Researcher: A lone histidine sits among acidic and small nonpolar residues at this site on a CdiI immunity protein domain-containing protein from Mycobacteriaceae.

The target is: MNDGSISPELYTFFAAYFHQDWDLEAEDWEGVVDNYVDADPVSAPLRELASEIDNLRAARSEEDLRTFLLKTVGVSYLPDPLTFKQWLDQIAAHLRDRASEIEHSNEA

The starting minibinder is: MSPREYEENRREVYKQLREIATLQRKARRNAGDPRVAREYKQEAVRMARVLLREFPAFAEIIQDFLDISEALP

The two are predicted to dock like this:
Amino acid sequence: MNDGSISPELYTFFAAYFHQDWDLEAEDWEGVVDNYVDADPVSAPLRELASEIDNLRAARSEEDLRTFLLKTVGVSYLPDPLTFKQWLDQIAAHLRDRASEIEHSNEA
Amino acid sequence: MSPREYEENRREVYKQLREIATLQRKARRNAGDPRVAREYKQEAVRMARVLLREFPAFAEIIQDFLDISEALP
Repeated sequence: MNDGSISPELYTFFAAYFHQDWDLEAEDWEGVVDNYVDADPVSAPLRELASEIDNLRAARSEEDLRTFLLKTVGVSYLPDPLTFKQWLDQIAAHLRDRASEIEHSNEA
Repeated sequence: MSPREYEENRREVYKQLREIATLQRKARRNAGDPRVAREYKQEAVRMARVLLREFPAFAEIIQDFLDISEALP
């Protein structure tokens, strides 16, 4: 709760994938998340990232979360009409869906 | 440089930063095999140094990302 730091993986996810030119690489935020998943499609890291996102959402008010993502991390995506909390919920759900797809597709 | 060139270079920088981050994640996932982990880490470091040399106008963005992502020693 009082730890304002961000993990390297959580930072990388938001800063490098939701950068200023994100909309040249995907049609919407789901596509950006899919680009992240497809770079290294392993289910356990996706579930870990989803949990980190849930923790980030729970740790901050909506106003603090908006400021943190836009100003500190440098996210260039605006989730309107969703709140940032609602958007983080949806990202975490999408990551978990992709993790399940990977788990079910694996031969092992 | 022109605004168009700047934007093209920025996209390439972020593309390579994403690749560097992926290599670091693979290195961490392979901690149980030090030779494999070292190979991924060494490639990430090599790419980061080339990126800083080739895109000096973006050095602050690159260095801040690498410091937070722990991609450089």

How do they meet?

Modeller: Binder helix 1 lays arginines along the target's Glu9, Asp21, Glu25 and Asp40, while helix 3 covers its Pro8, Tyr11, Thr12 and Ala16. All structures and outcomes here come from comparing computed predictions, not from measurement.

Researcher: Take that binder as the incumbent. What about arginine 18 to tyrosine with threonine 22 to histidine, in helix 1?

Modeller: Predicted affinity decreases sharply. Arg18 hydrogen-bonds to the target's His19 and Ala16 backbone and pairs with its Glu25, while Thr22 only grazes the surface. The variant has no reliable pose, and the two effects cannot be separated.

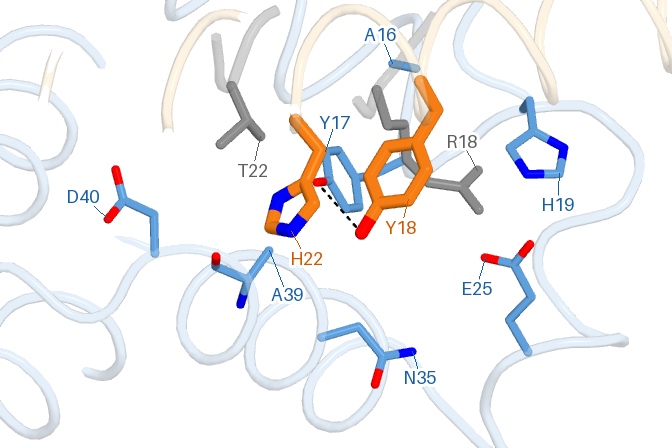
Arginine 18 to tyrosine and threonine 22 to histidine, old side chains gray and new orange, with target residues including His19, Glu25 and Asp40 in blue. The close-ups each come from a single predicted structure, whose polar contacts are dashed; the discussion ignores those that don't recur across predictions.

Researcher: And glutamate 7 to leucine in helix 1, with methionine 47 to arginine in helix 2?

Modeller: Predicted affinity increases, making this the incumbent. Neither new residue steadily touches the target, so the effect may be indirect. Binder Tyr14 gains target Gln20 and binder Thr22 gains target Ala39, though other contacts lapse.

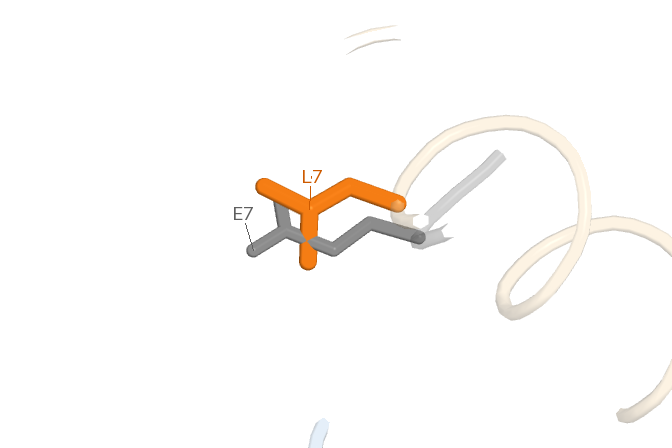
Glutamate 7 to leucine, with no target residue close enough to draw.

Researcher: Arginine 11 to isoleucine and arginine 28 to alanine, along helix 1?

Modeller: Predicted affinity holds level, so the incumbent stays. Ile11 still rests on target Leu24, while Ala28 gives up a salt bridge to target Glu9, suggesting that bridge is dispensable here.

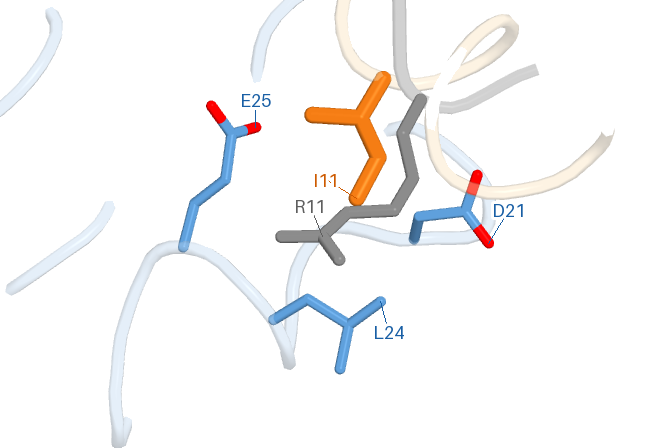
Arginine 11 to isoleucine, beside target Asp21, Leu24 and Glu25.

Researcher: What of proline 3 to isoleucine with asparagine 9 to aspartate?

Modeller: The design is computed to be neutral. Both helix 1 positions lack lasting target contacts, before and after.

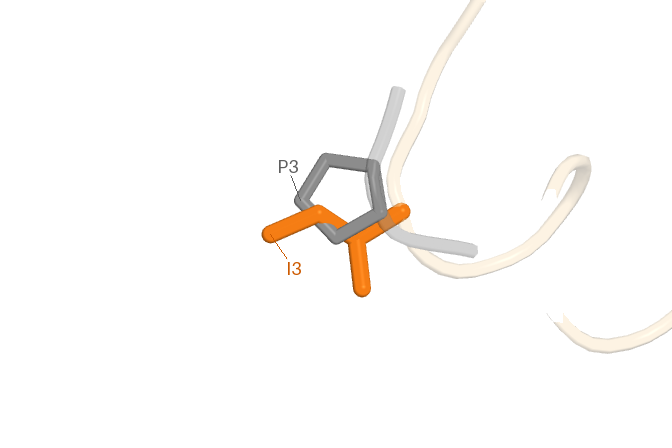
Proline 3 to isoleucine, with no target residue nearby.

Researcher: Arginine 25 to tyrosine in helix 1, with phenylalanine 65 to arginine in helix 3?

Modeller: That is computed to be strongly unfavorable. Arg25 engages target Glu9, Tyr36 and Asp40, and Phe65 covers target Tyr11, Thr12 and Ala16. Removing charge from an acidic patch and adding it to a largely nonpolar one plausibly hurts, but no dependable pose emerges.

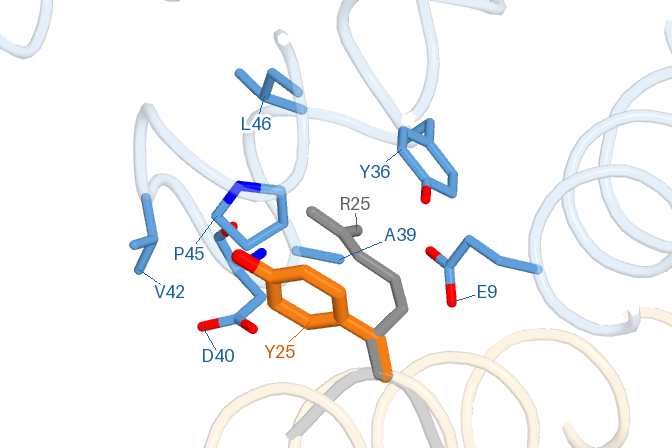
Arginine 25 to tyrosine, laid onto the earlier design's pose near target Glu9, Tyr36 and Asp40.

Researcher: Alanine 48 to serine in helix 2, with phenylalanine 55 to tyrosine in a loop?

Modeller: Predicted affinity increases greatly, and this becomes the incumbent. Neither position holds a target contact. Elsewhere, binder Asp64 gains a hydrogen bond to target Tyr11 and binder Ile68 reaches target Pro8, while binder Tyr14 releases target Gln20. The helices may settle differently, but the contacts don't explain so large a gain.

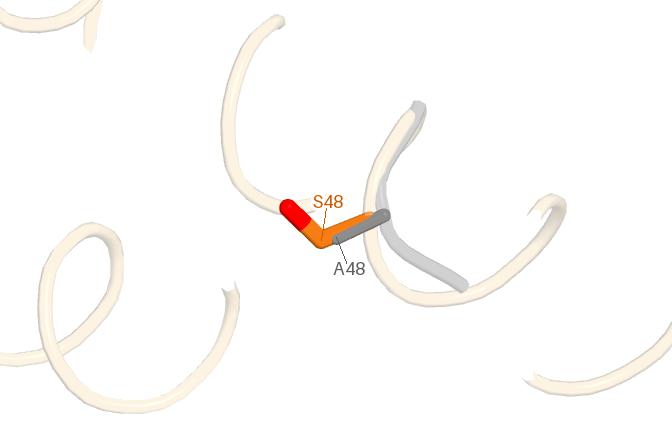
Alanine 48 to serine, with no target residue in range.

Researcher: How about arginine 11 to tyrosine and arginine 25 to lysine?

Modeller: Predicted affinity is about unchanged. Tyr11 adds a hydrogen bond to target Glu25. Lys25 loses arginine's hydrogen bonds to target Tyr36 and Asp40 but keeps a positive charge beside the latter.

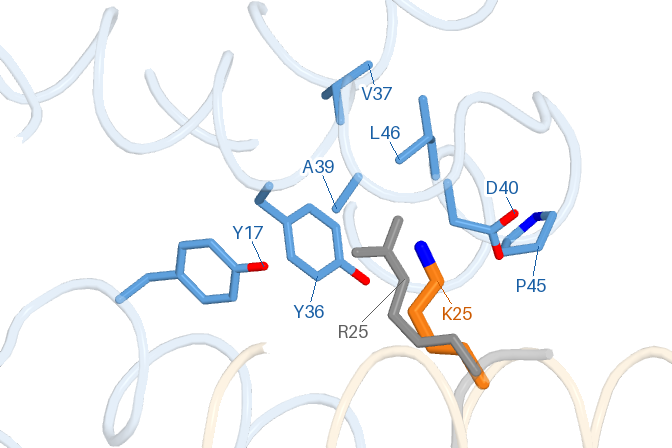
Arginine 25 to lysine, near target Tyr36, Asp40 and Pro45.

Researcher: Arginine 18 to glutamate with arginine 29 to methionine?

Modeller: Predicted affinity decreases. Glu18 still touches target Ala16 and Tyr17, but faces target Glu25 with like charge. Met29 keeps target Val42 and Pro45 but loses the salt bridge to target Asp40. Either lost charge pair could contribute.

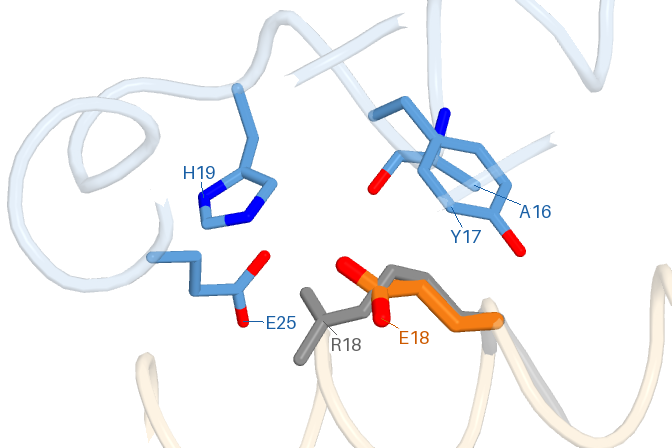
Arginine 18 to glutamate, with target Ala16, Tyr17, His19 and Glu25.

Researcher: In helix 3, glutamate 60 to aspartate and isoleucine 68 to valine?

Modeller: These are computed to be neutral. Position 60 is peripheral, and Val68 keeps target Pro8 while trading target Tyr11 for Thr12, so a smaller branched side chain seems adequate.

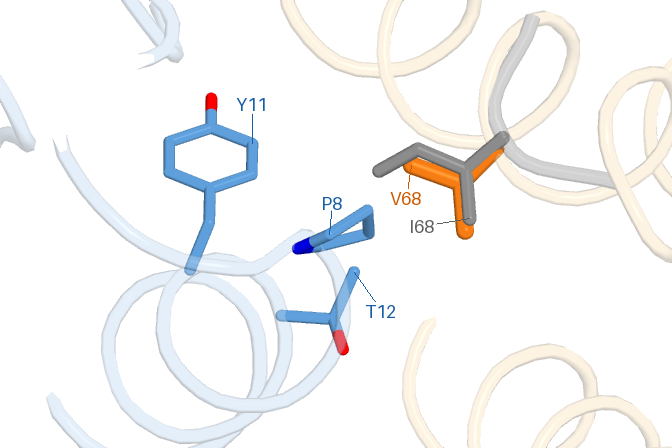
Isoleucine 68 to valine, beside target Pro8, Tyr11 and Thr12.

Researcher: Arginine 25 to glutamate with phenylalanine 65 to isoleucine?

Modeller: There is a large decrease in predicted affinity. Glu25 abandons target Tyr36 and Asp40, perhaps repelled by the aspartate, and meets only target Pro45. Ile65 retains target Thr12 but misses Ala15 and Ala16, which the ring covers.

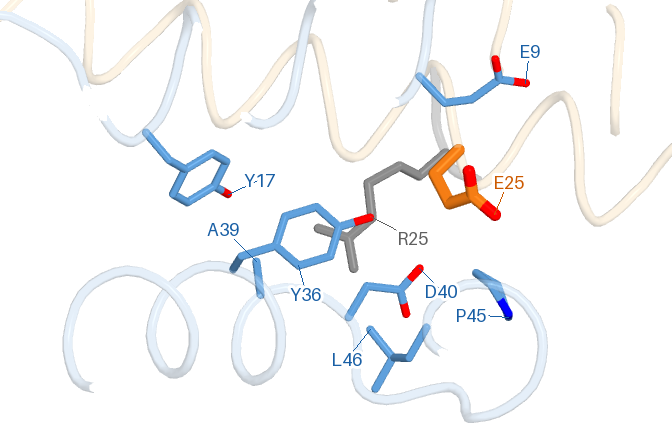
Arginine 25 to glutamate, near target Tyr36, Asp40 and Pro45.

Researcher: What about arginine 18 to leucine and lysine 26 to phenylalanine?

Modeller: The pair is computed to be unfavorable. Leu18 preserves packing against target Ala16 and Tyr17 but cannot bond to His19 or Glu25. Phe26 touches target Asp40, as lysine does. The lost polar bonds are a likely cause, though neither replacement is isolated.

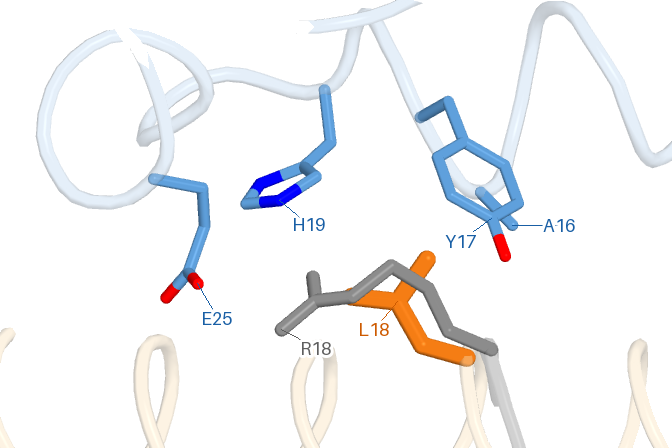
Arginine 18 to leucine, among target Ala16, Tyr17, His19 and Glu25.

Researcher: Tyrosine 14 to histidine with arginine 25 to lysine?

Modeller: Predicted affinity hardly moves. His14 lies against target His19 as tyrosine does, and Lys25 keeps a hydrogen bond to the target's Asp40 backbone. Both seem to preserve the relevant chemistry.

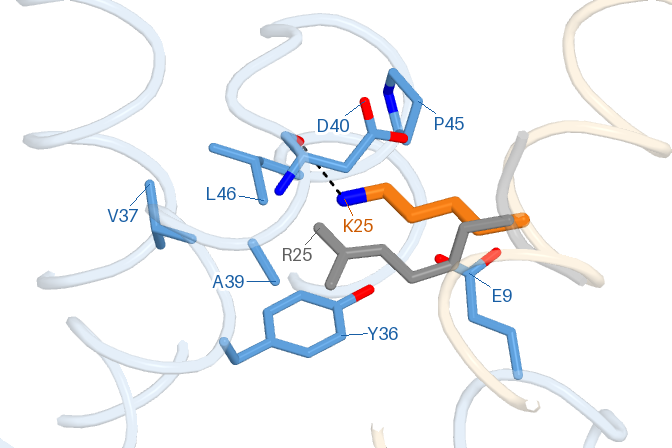
Arginine 25 to lysine, beside target Glu9, Asp40 and Pro45.

Researcher: Arginine 18 to proline and arginine 25 to tryptophan?

Modeller: Predicted affinity decreases steeply, and the pose is uncertain. Neither replacement can reproduce the arginines' bonding to target His19, Glu25, Tyr36 and Asp40, and proline may also distort helix 1.

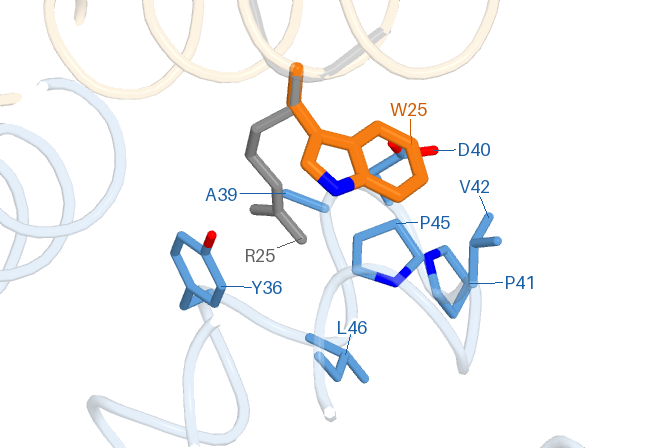
Arginine 25 to tryptophan, laid onto the earlier design's pose near target Tyr36, Asp40 and Val42.

Researcher: Arginine 25 to serine with phenylalanine 65 to alanine?

Modeller: This design is computed to be highly unfavorable. Ser25 merely brushes target Glu9 and Asp40, and Ala65 loses the target's Thr12, Ala15 and Ala16. Both appear too short to reach properly.

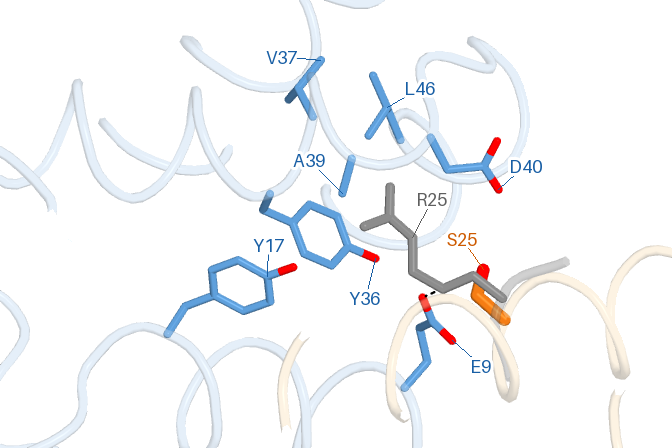
Arginine 25 to serine, with target Glu9, Tyr36 and Asp40.

Researcher: And arginine 25 to lysine with phenylalanine 65 to tyrosine?

Modeller: Predicted affinity decreases. Lys25 touches target Tyr36 and Asp40 without hydrogen bonds. Tyr65 bonds to the target's Ala16 backbone but leaves its Ala15. Lysine is tolerated in other pairings, which casts suspicion on the added hydroxyl without proving it responsible.

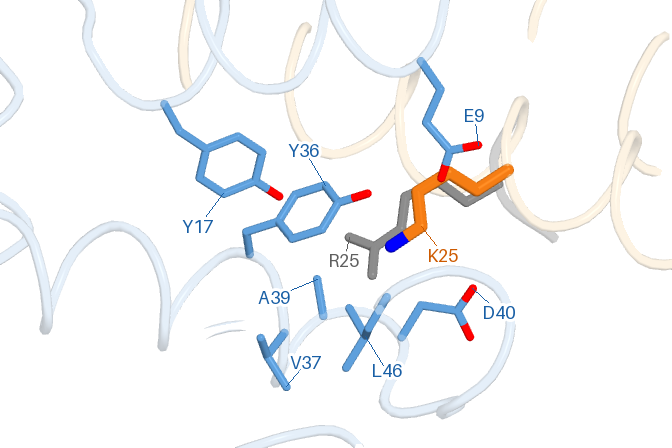
Arginine 25 to lysine, near target Glu9, Tyr36 and Asp40.

Researcher: Leucine 23 to alanine in helix 1, with aspartate 64 to asparagine in helix 3?

Modeller: The computed effect is neutral. Position 23 stays off the interface. Asn64 keeps the hydrogen bond to target Tyr11 and adds one to the target's Met1 backbone, so charge seems unnecessary there.

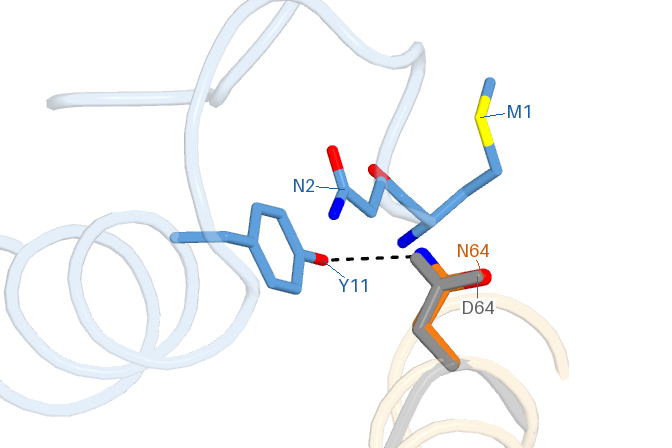
Aspartate 64 to asparagine, beside target Met1, Asn2 and Tyr11.

Researcher: Leucine 7 to lysine and leucine 51 to alanine?

Modeller: Predicted affinity stays much the same. Lys7 only skims target Asp21, and position 51, in helix 2, has no persistent target contact either way.

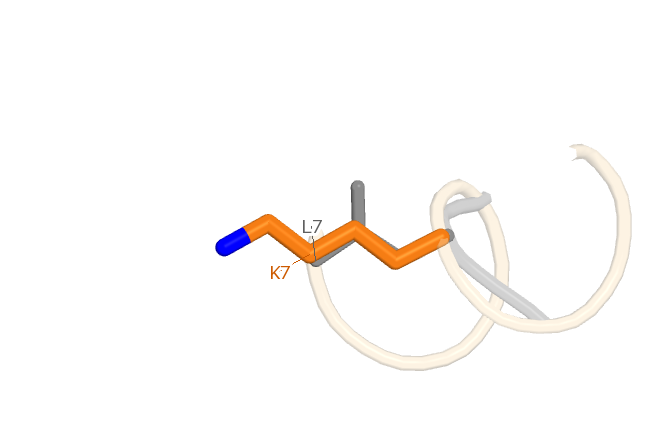
Leucine 7 to lysine, with no target residue near enough to show.

Researcher: Arginine 28 to histidine with glutamate 60 to arginine?

Modeller: Together they are computed to be neutral. His28 exchanges the salt bridge with target Glu9 for a hydrogen bond, and position 60 still just grazes target Met1.

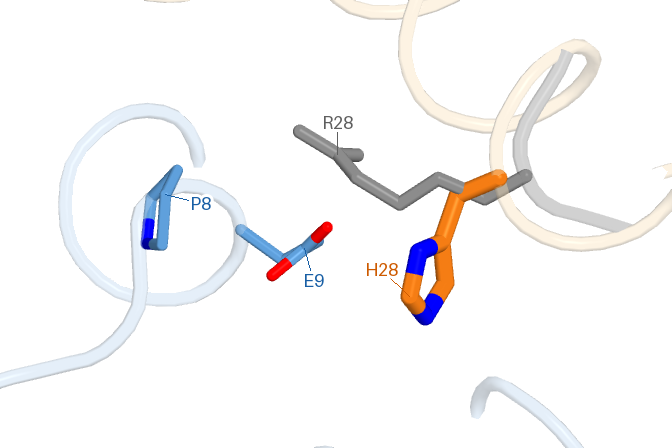
Arginine 28 to histidine, beside target Pro8 and Glu9.

Researcher: Which design is best overall?

Modeller: The incumbent carrying glutamate 7 to leucine, methionine 47 to arginine, alanine 48 to serine and phenylalanine 55 to tyrosine. Its interface is confidently modelled, and its predicted affinity is far above the start's.

Its sequence is: MSPREYLENRREVYKQLREIATLQRKARRNAGDPRVAREYKQEAVRRSRVLLREYPAFAEIIQDFLDISEALP

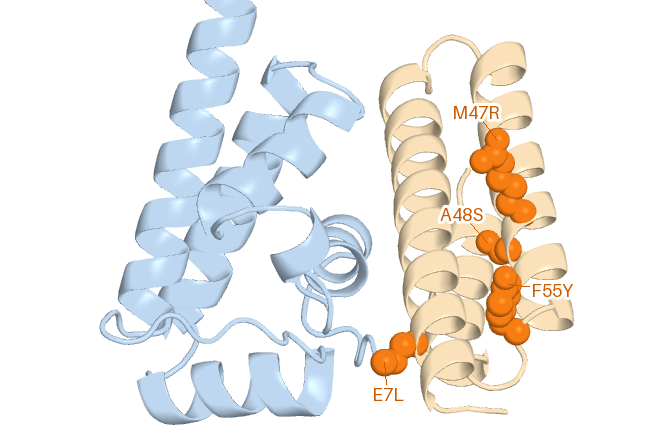
The final complex, target pale blue and binder pale orange, with side chains that differ from the start as orange spheres.

Researcher: What does this target want from a binder?

Modeller: The predictions favor long, positive side chains on helix 1: Arg18 against target His19 and Glu25, and Arg25, or sometimes lysine, by target Tyr36 and Asp40. On helix 3 they favor Phe65, a nonpolar ring over target Thr12, Ala15 and Ala16. Binder Arg10 and Arg29 add salt bridges to target Asp21 and Asp40, while binder positions 11, 14, 28, 64 and 68 tolerate some variation.

They argue against acidic or uncharged residues at 18 and 25 and against shrinking Phe65 or making it polar, although all of this is inferred from paired replacements. Positions outside the interface also deserve attention, since both predicted gains come from replacements there.